# Editing a nanobody against a histidine kinase domain

The target was a signal transduction histidine kinase dimerisation/phosphoacceptor domain-containing protein from Acidobacteriota.

Target sequence, possibly a single domain: MTSSLAARPGVCRGNLDEQGSRVPADATDLTALFHRLNNQLGVILAHAELLQVRAGDEQSRSRASEVVRGALDALTTTREIREQWEGSRPSKE

Starting nanobody, numbered sequentially along the chain: EVQLVESGGGLVQAGGSLRLSCVASGIDYDSSQMAWYRQPPGNERDWVATILPGGTLYADSVKGRFTVSRDNAKNTLYLQMNSLEPEDTATYYCWDFFDIIWGQGTLVTVSS

Predicted complex (target, then binder):
């Protein structure tokens, strides 16, 4: 949750913005969050690719391959969520 | 709309060098995560390198011989390939993590 739980916003968990507080969502601008999530998944994917090529046995390679697949699936799901969010906004001409 | 166009492939003798380019349009360069993959003839795609904000990761088979760089003013990702070997023969693709798209590829053939 960012950690937060609802009932008590004062029990906030950390966000890494400059003020250390949650950014209000005017028009629900999620663009920065999508970029951040993609960056995080990209790091995961890149390291999993490296582990896959370095695997010294079949079990390790299979586990690395599952992580690669999971990261790719997560990137795809993130794009789908972004596209639905963009489609629910007022469209541009 | 995001488009990726690779170029710079060709025929080169073993031990030679090539520089590949990937021109990107429509990409939000604040994210800057892109990768190079290659597909040898008749084989599956192999990961080559990924450029991340904190640095670039390389497959062991190319580390020390290939270098990824970018020119943000030109929206271009580069792959400098040195000490080429016949095993580097493949179609090379760049890939964008945000829009999940591939370019058309550029063929590199390394003759012995």
């Amino acid at each position: 949750m960012t950690s937060s739980l609802a009932a008590r916003p004062g029990v906030c968990r950390g966000n890494l913005d400059e003020q250390g507080s949650r950014v209000p969502a005017d028009a629900t601008d999620l663009t920065a969050l999508f970029h951040r999530l993609n960056n995080q998944l990209g790091v995961i994917l890149a390291h999993a690719e490296l582990l896959q090529v370095r695997a010294g046995d079949e079990q390790s390679r299979s586990r690395a391959s599952e992580v690669v697949r999971g990261a790719l699936d997560a990137l795809t799901t993130t794009r789908e969520i972004r596209e639905q969010w963009e489609g629910s906004r007022p469209s541009k001409e | 709309e995001v488009q990726l166009v690779e170029s710079g492939g060709g025929l080169v003798q073993a031990g030679g060098s090539l520089r590949l380019s990937c021109v990107a349009s429509g990409i939000d360069y604040d994210s800057s995560q892109m990768a190079w993959y290659r597909q040898p003839p008749g084989n599956e795609r192999d990961w080559v390198a990924t450029i991340l904000p904190g640095g670039t990761l390389y497959a062991d088979s190319v580390k020390g011989r290939f270098t990824v760089s970018r020119d943000n003013a030109k929206n271009t990702l580069y792959l400098q390939m040195n000490s080429l070997e016949p095993e580097d023969t493949a179609t090379y693709y760049c890939w964008d993590f945000f829009d999940i798209i591939w370019g058309q590829g550029t063929l590199v053939t390394v003759s012995s």

All structures and binding changes here were computed predictions, with nothing measured at the bench.

## Leucine 52 to phenylalanine

Leu52, in the nanobody's CDR2, lay against the target's Val43 and Ala46. With phenylalanine there, the mutant was predicted to bind more weakly, so the starting design remained the incumbent.

Phe52 still reached Val43 but lost Ala46. A flat, rigid ring probably fitted these small aliphatic side chains less well than branched leucine did.

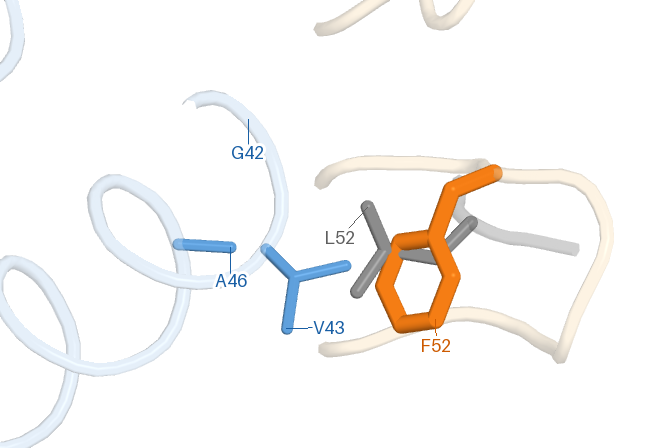
Leucine 52 to phenylalanine beside target Gly42, Val43 and Ala46, with the old side chain gray, the new one orange and target residues blue. The close-ups each come from a single predicted structure, whose polar contacts are dashed; a bond that most other predictions lack is treated as absent in the text.

## Aspartate 99 to glutamine

Asp99 in CDR3 formed a salt bridge with the target's Arg82. Swapping it for neutral glutamine left predicted binding about the same, and the edit was not kept.

Gln99 only grazed target Arg79 and Arg82. Nearby, the nanobody's Ile100 gained a backbone hydrogen bond to Arg79, while its Phe98 lost packing against target Asn38. Either the salt bridge was worth little or these changes offset one another.

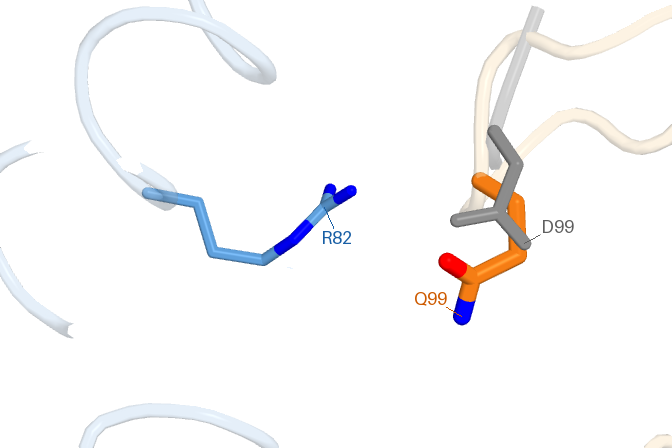
Aspartate 99 to glutamine, shown with target Arg82.

## Serine 31 to glutamine

In CDR1, Ser31 rested against the target's His35. Glutamine made no real difference to predicted binding, and serine stayed.

The longer side chain merely brushed target His35 and Asn39, although the nanobody's Ile100 again picked up a backbone hydrogen bond to target Arg79. The extra reach apparently found no useful partner.

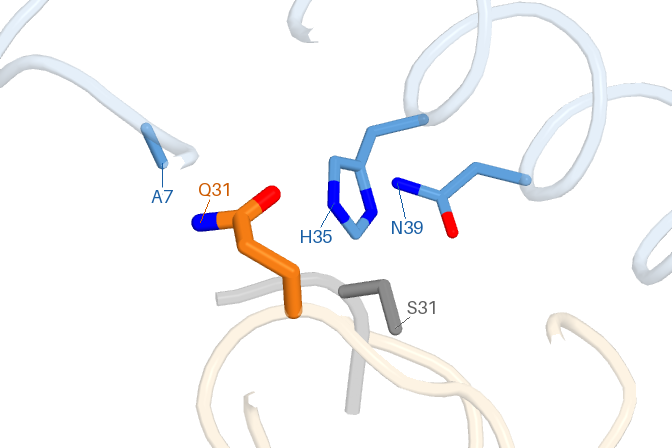
Serine 31 to glutamine near target His35 and Asn39, with the old binder overlaid on the new pose.

## Leucine 57 to glutamine

Leu57 in CDR2 covered the target's Ala46 and His47. Glutamine was predicted to diminish binding and was dropped.

The mutant could not be placed reliably on the target, so its contacts were unknown. A polar amide was plausibly a poor substitute for leucine's hydrocarbon surface against an alanine methyl and a histidine ring.

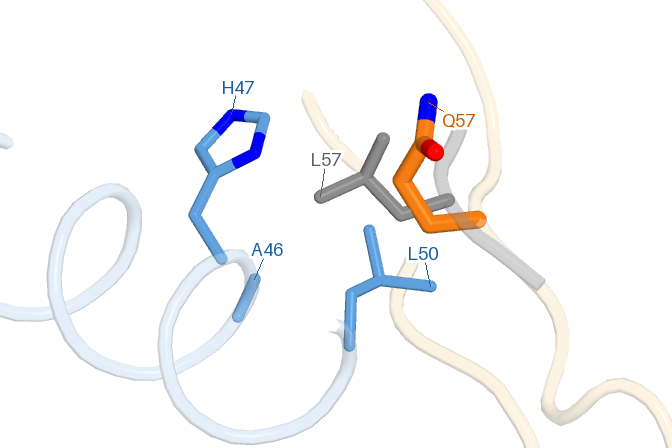
Leucine 57 to glutamine, with target Ala46, His47 and Leu50.

## Isoleucine 100 to tyrosine

Ile100 in CDR3 sat against the target's Leu75 and Arg79. The tyrosine mutant was predicted to bind much more weakly, and the incumbent stood.

No trustworthy binding geometry emerged. One possibility was that the long aromatic side chain could not fit where compact isoleucine had nestled against the helix.

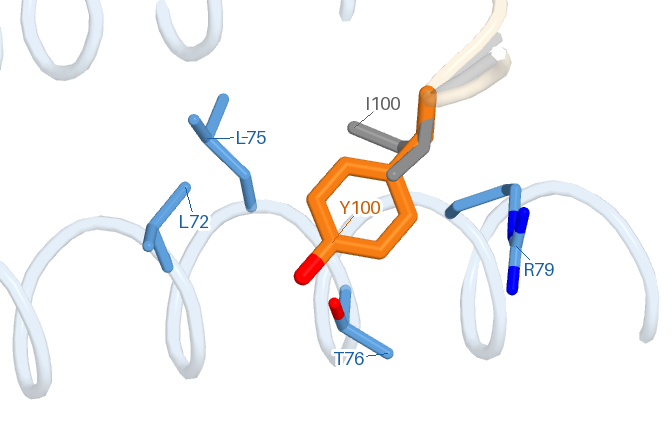
Isoleucine 100 to tyrosine, overlaid on the earlier design's pose, with target Leu72, Leu75, Thr76 and Arg79.

## Phenylalanine 97 to valine

Phe97 in CDR3 leaned on the target's Gly42 and Leu45, and its backbone hydrogen-bonded to target Asn38. Valine was predicted to boost binding, making this mutant the new incumbent.

Val97 contacted target Asn38 and Leu75 instead. The nanobody's Phe98 now made a backbone hydrogen bond to Asn38, and its Gln33 gained a bond to the backbone of target Val43. Removing the ring may have let the loops settle more comfortably onto the helices.

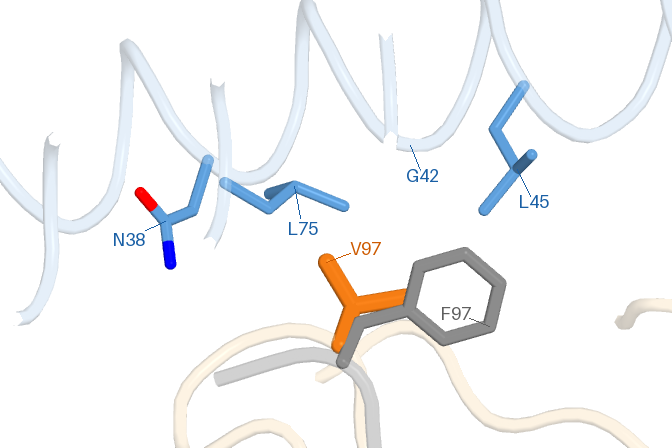
Phenylalanine 97 to valine, among target Asn38, Gly42, Leu45 and Leu75.

## Valine 97 to leucine and isoleucine 100 to lysine

The nanobody's Val97 touched target Asn38 and Leu75. Its Ile100 touched Leu75 and Arg79, also bonding to Arg79 through its backbone. Together, the edits were predicted to diminish binding sharply, and neither was kept.

The modelled complex was too uncertain to give contacts. Leucine added bulk, while lysine put a positive charge near Arg79 in place of a hydrophobic group. Either could have been responsible.

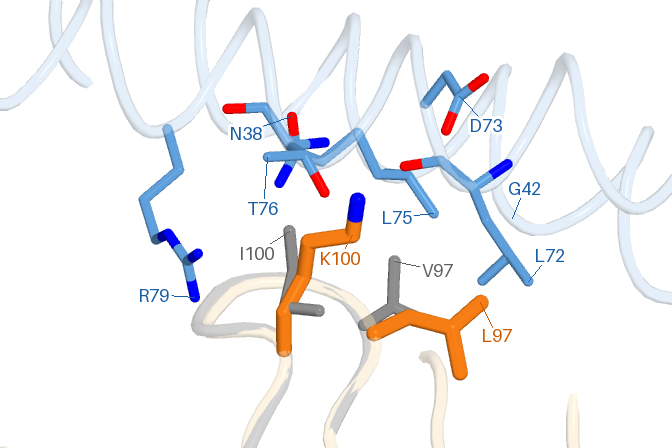
Valine 97 to leucine and isoleucine 100 to lysine, overlaid on the earlier design's pose, with target Asn38, Gly42, Leu75 and Arg79.

## Phenylalanine 98 to tryptophan

Phe98 in CDR3 lay among the target's Phe34, His35, Asn38 and Arg82, with backbone hydrogen bonds to the last two. The tryptophan mutant was predicted to bind more tightly and took over as incumbent.

Trp98 kept Phe34, His35 and Arg82, including the backbone bond to Arg82, but let go of Asn38. With no new partners, the contacts alone did not explain the gain. The broader indole may have covered the aromatic and arginine side chains more fully.

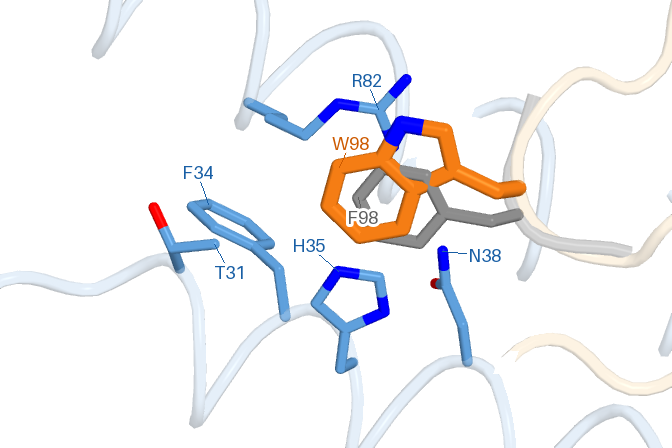
Phenylalanine 98 to tryptophan, with target Phe34, His35, Asn38 and Arg82.

## Glutamine 33 to phenylalanine

Gln33 in CDR1 hydrogen-bonded to the target's backbone at Asn39 and Val43 and rested against Asn39 and Gly42. Weaker binding was predicted for phenylalanine, so glutamine stayed.

The ring touched all three residues but could not hydrogen-bond, and the nanobody's Leu52 lost its contact with Val43. Phe33 probably gave up useful polar bonds while crowding a neighbour.

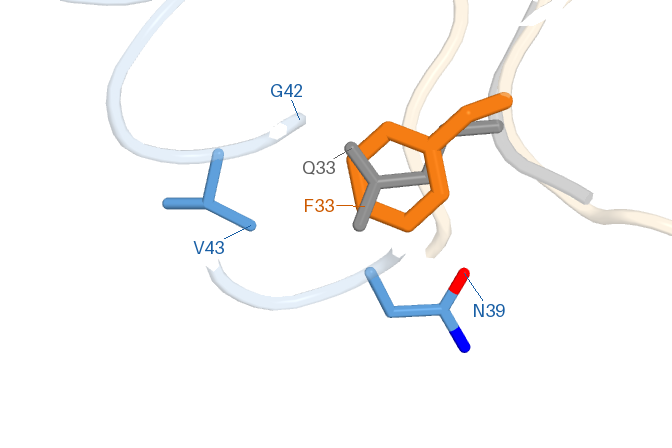
Glutamine 33 to phenylalanine, facing target Asn39, Gly42 and Val43.

## Leucine 57 to phenylalanine

The incumbent's Leu57 still covered target Ala46 and His47. Putting phenylalanine there was predicted to diminish binding, and the edit was discarded.

Phe57 met target Leu50 instead, and the nanobody shifted. Its Thr50 lost target Ala46, and its Gln33 left target Asn39 while gaining a bond to the backbone of Gly42. Framework Trp47 gained a hydrogen bond to target Glu49. Hydrophobicity alone seemed insufficient here, since the ring apparently disturbed the surrounding fit.

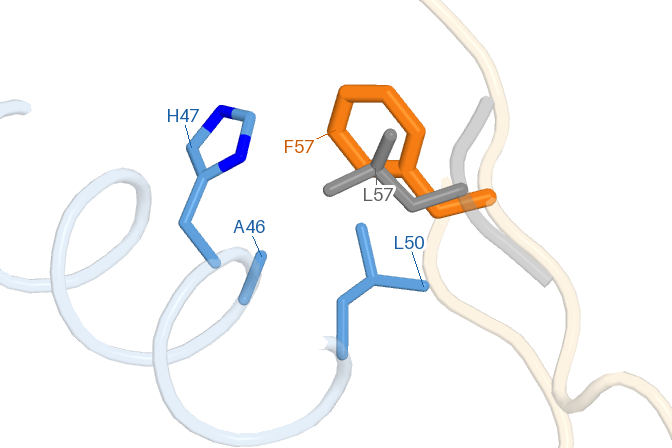
Leucine 57 to phenylalanine, beside target Ala46, His47 and Leu50.

## Serine 31 to asparagine and glutamine 33 to phenylalanine

By now the nanobody's Ser31 hydrogen-bonded to target His35 and, through its backbone, to Asn39. Gln33 retained its bonds to the target backbone at Asn39 and Val43. The double mutant was predicted to bind more weakly and was set aside.

Asn31 found no lasting contact, and Phe33 again lay against target Asn39, Gly42 and Val43 without hydrogen bonds. Phenylalanine alone had already lowered predicted binding, so it could account for the result, leaving asparagine's share unclear.

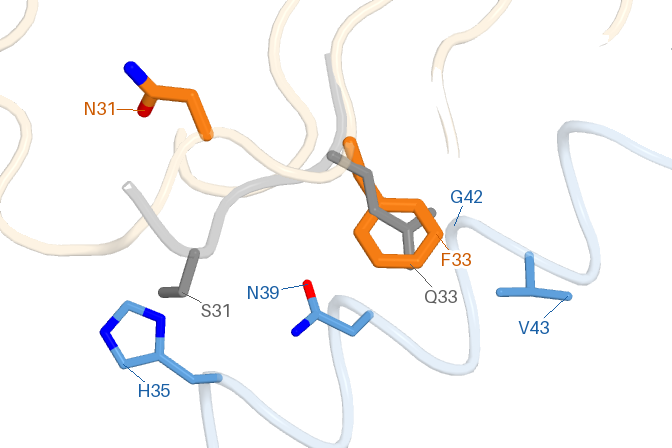
Serine 31 to asparagine and glutamine 33 to phenylalanine, with target His35, Asn39, Gly42 and Val43.

## Leucine 57 to tyrosine

This edit again replaced the CDR2 leucine lying over target Ala46 and His47. Tyrosine was predicted to diminish binding greatly, and the incumbent held.

Tyr57 touched target His47 and Leu50 but not Ala46, and the nanobody moved on the target. Taken with glutamine and phenylalanine, this suggested a site suited to a medium-sized aliphatic group. Tyrosine brought both extra bulk and polarity.

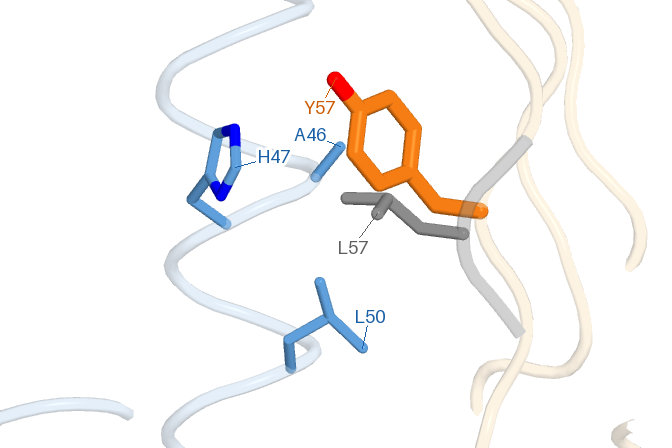
Leucine 57 to tyrosine, shown with target Ala46, His47 and Leu50.

## Aspartate 28 to glutamate

Asp28 in CDR1 touched the target's His35. Predicted binding was essentially unchanged with glutamate, which was not carried forward.

Glu28 hydrogen-bonded to His35. That bond may have done little more than repay the cost of shedding water and ordering a longer side chain.

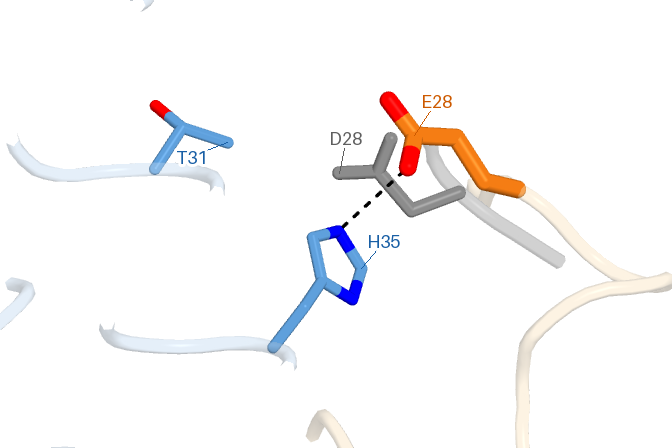
Aspartate 28 to glutamate, near target Thr31 and His35.

## Valine 97 to glycine and aspartate 99 to threonine

In the incumbent's CDR3, Val97 touched target Asn38 and Leu75, while Asp99 made a backbone hydrogen bond to target Arg79. This pair was predicted to boost binding, and the mutant became the incumbent.

Gly97 bonded to Asn38 through its backbone, and Thr99 preserved the bond to Arg79. The nanobody shifted, bringing its Leu52 against target Gly42 and its Trp98 against Asn38. Its Gln33 lost target Asn39 and the bond to Val43's backbone.

Glycine may have let the loop sit closer, and threonine may have favored its shape. Neither edit was tested alone, so the credit could not be divided.

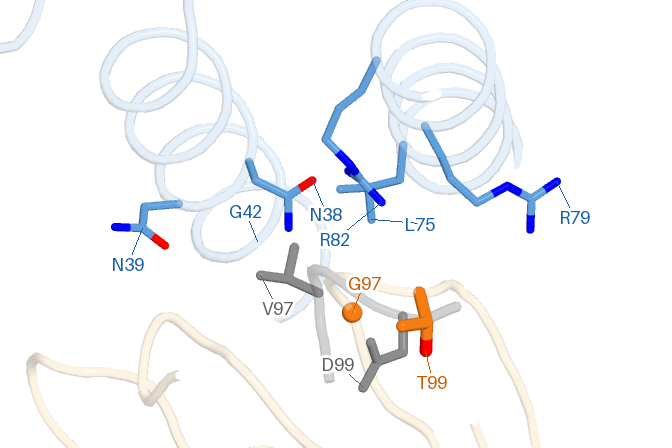
Valine 97 to glycine and aspartate 99 to threonine, with target Asn38, Gly42, Leu75, Arg79 and Arg82.

## Glycine 97 to arginine

The nanobody's Gly97 met the target only through its backbone bond to Asn38. With arginine, the mutant was predicted to bind far more weakly, so glycine remained.

Arg97 kept that bond, added hydrogen bonds to target Asn39 and the backbone of Asn38, and touched both along with Gly42 and Leu75. The nanobody's Trp47 gained a bond to target Glu49, but its Leu52 lost Gly42 and Val43. The new contacts probably could not repay wedging a large, charged group into a tight space.

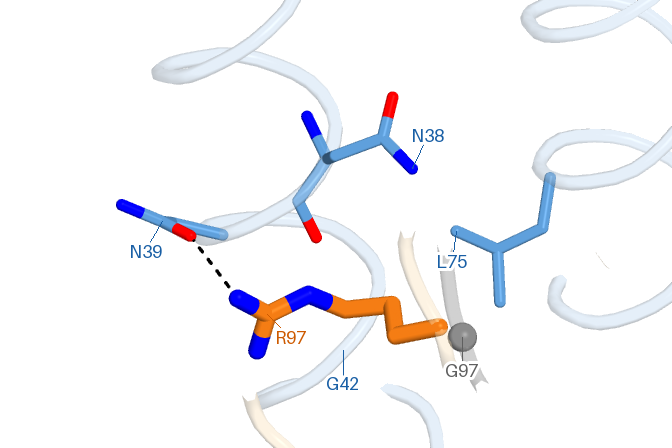
Glycine 97 to arginine, among target Asn38, Asn39, Gly42 and Leu75.

## Serine 32 to asparagine and proline 53 to valine

Ser32 in CDR1 just skimmed the target's Asn39, and Pro53 in CDR2 had no persistent target contact. The double mutant was predicted to bind about as tightly as the incumbent and was not adopted.

Asn32 lay against Asn39 and hydrogen-bonded to it, while Val53 approached it only lightly. The nanobody's Gln33 lost target Gly42, so gains and losses may have cancelled.

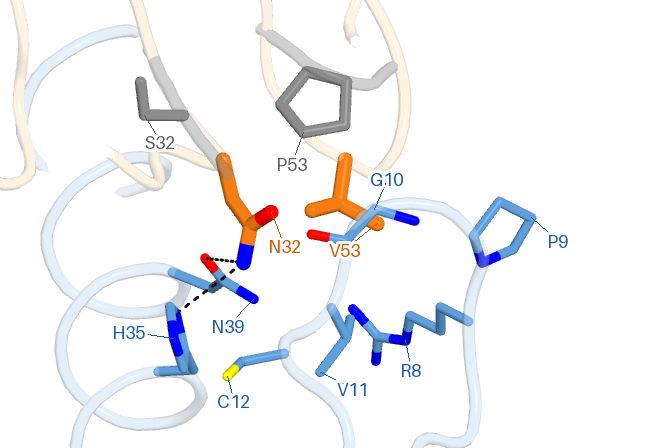
Serine 32 to asparagine and proline 53 to valine, with target His35 and Asn39.

## Tyrosine 29 to histidine

Tyr29 in CDR1 rested on the target's His35. Histidine left predicted binding roughly level, and tyrosine was retained.

His29 made no consistent contact with the target, which suggested that the tyrosine's contact had contributed little.

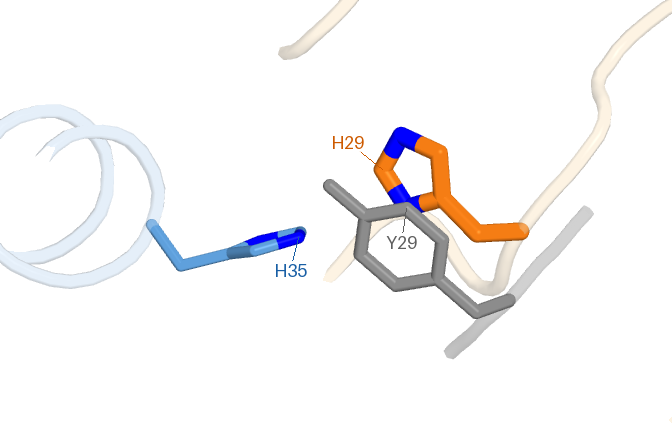
Tyrosine 29 to histidine, shown with target His35.

## The resulting design

The best design carried three CDR3 edits: phenylalanine 97 to glycine (by way of valine), phenylalanine 98 to tryptophan and aspartate 99 to threonine. It was predicted to bind far more tightly than the starting nanobody, with a confidently modelled interface.

Final sequence: EVQLVESGGGLVQAGGSLRLSCVASGIDYDSSQMAWYRQPPGNERDWVATILPGGTLYADSVKGRFTVSRDNAKNTLYLQMNSLEPEDTATYYCWDGWTIIWGQGTLVTVSS

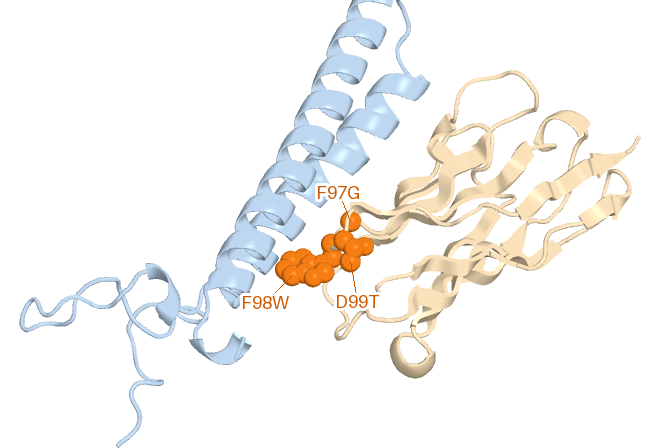
The final complex, with the target pale blue, the binder pale orange and side chains that differ from the start as orange spheres.

## What this target wanted from a binder

The predictions favored a close-fitting CDR3 against the target's helices. Nanobody position 97 did best with a small side chain or none, and position 98 with a broad aromatic against target Phe34, His35 and Arg82. Position 100 suited compact, hydrophobic isoleucine against target Leu75 and Arg79. Position 99 did not appear to need a negative charge, and threonine there bonded through its backbone.

Elsewhere, the predictions favored nanobody leucines at 52 and 57, over target Gly42 and Val43 and over Ala46 and His47 respectively, and glutamine rather than phenylalanine at 33. Edits at 28, 29 and 32, and glutamine at 31, offered no predicted gain.

Several contacts persisted without being tested. The nanobody's Trp95 lay against target Leu45 and Leu72, and its Thr50 against Ala46. In the framework, Tyr37 hydrogen-bonded to target Glu49, Trp47 covered Glu49, Leu50 and Val53, and Asp60 formed a salt bridge with Arg54.

The predictions argued against aromatic replacements at nanobody positions 33, 52, 57 and 100, a polar group at 57, and bulk at 97, even when that bulk added contacts.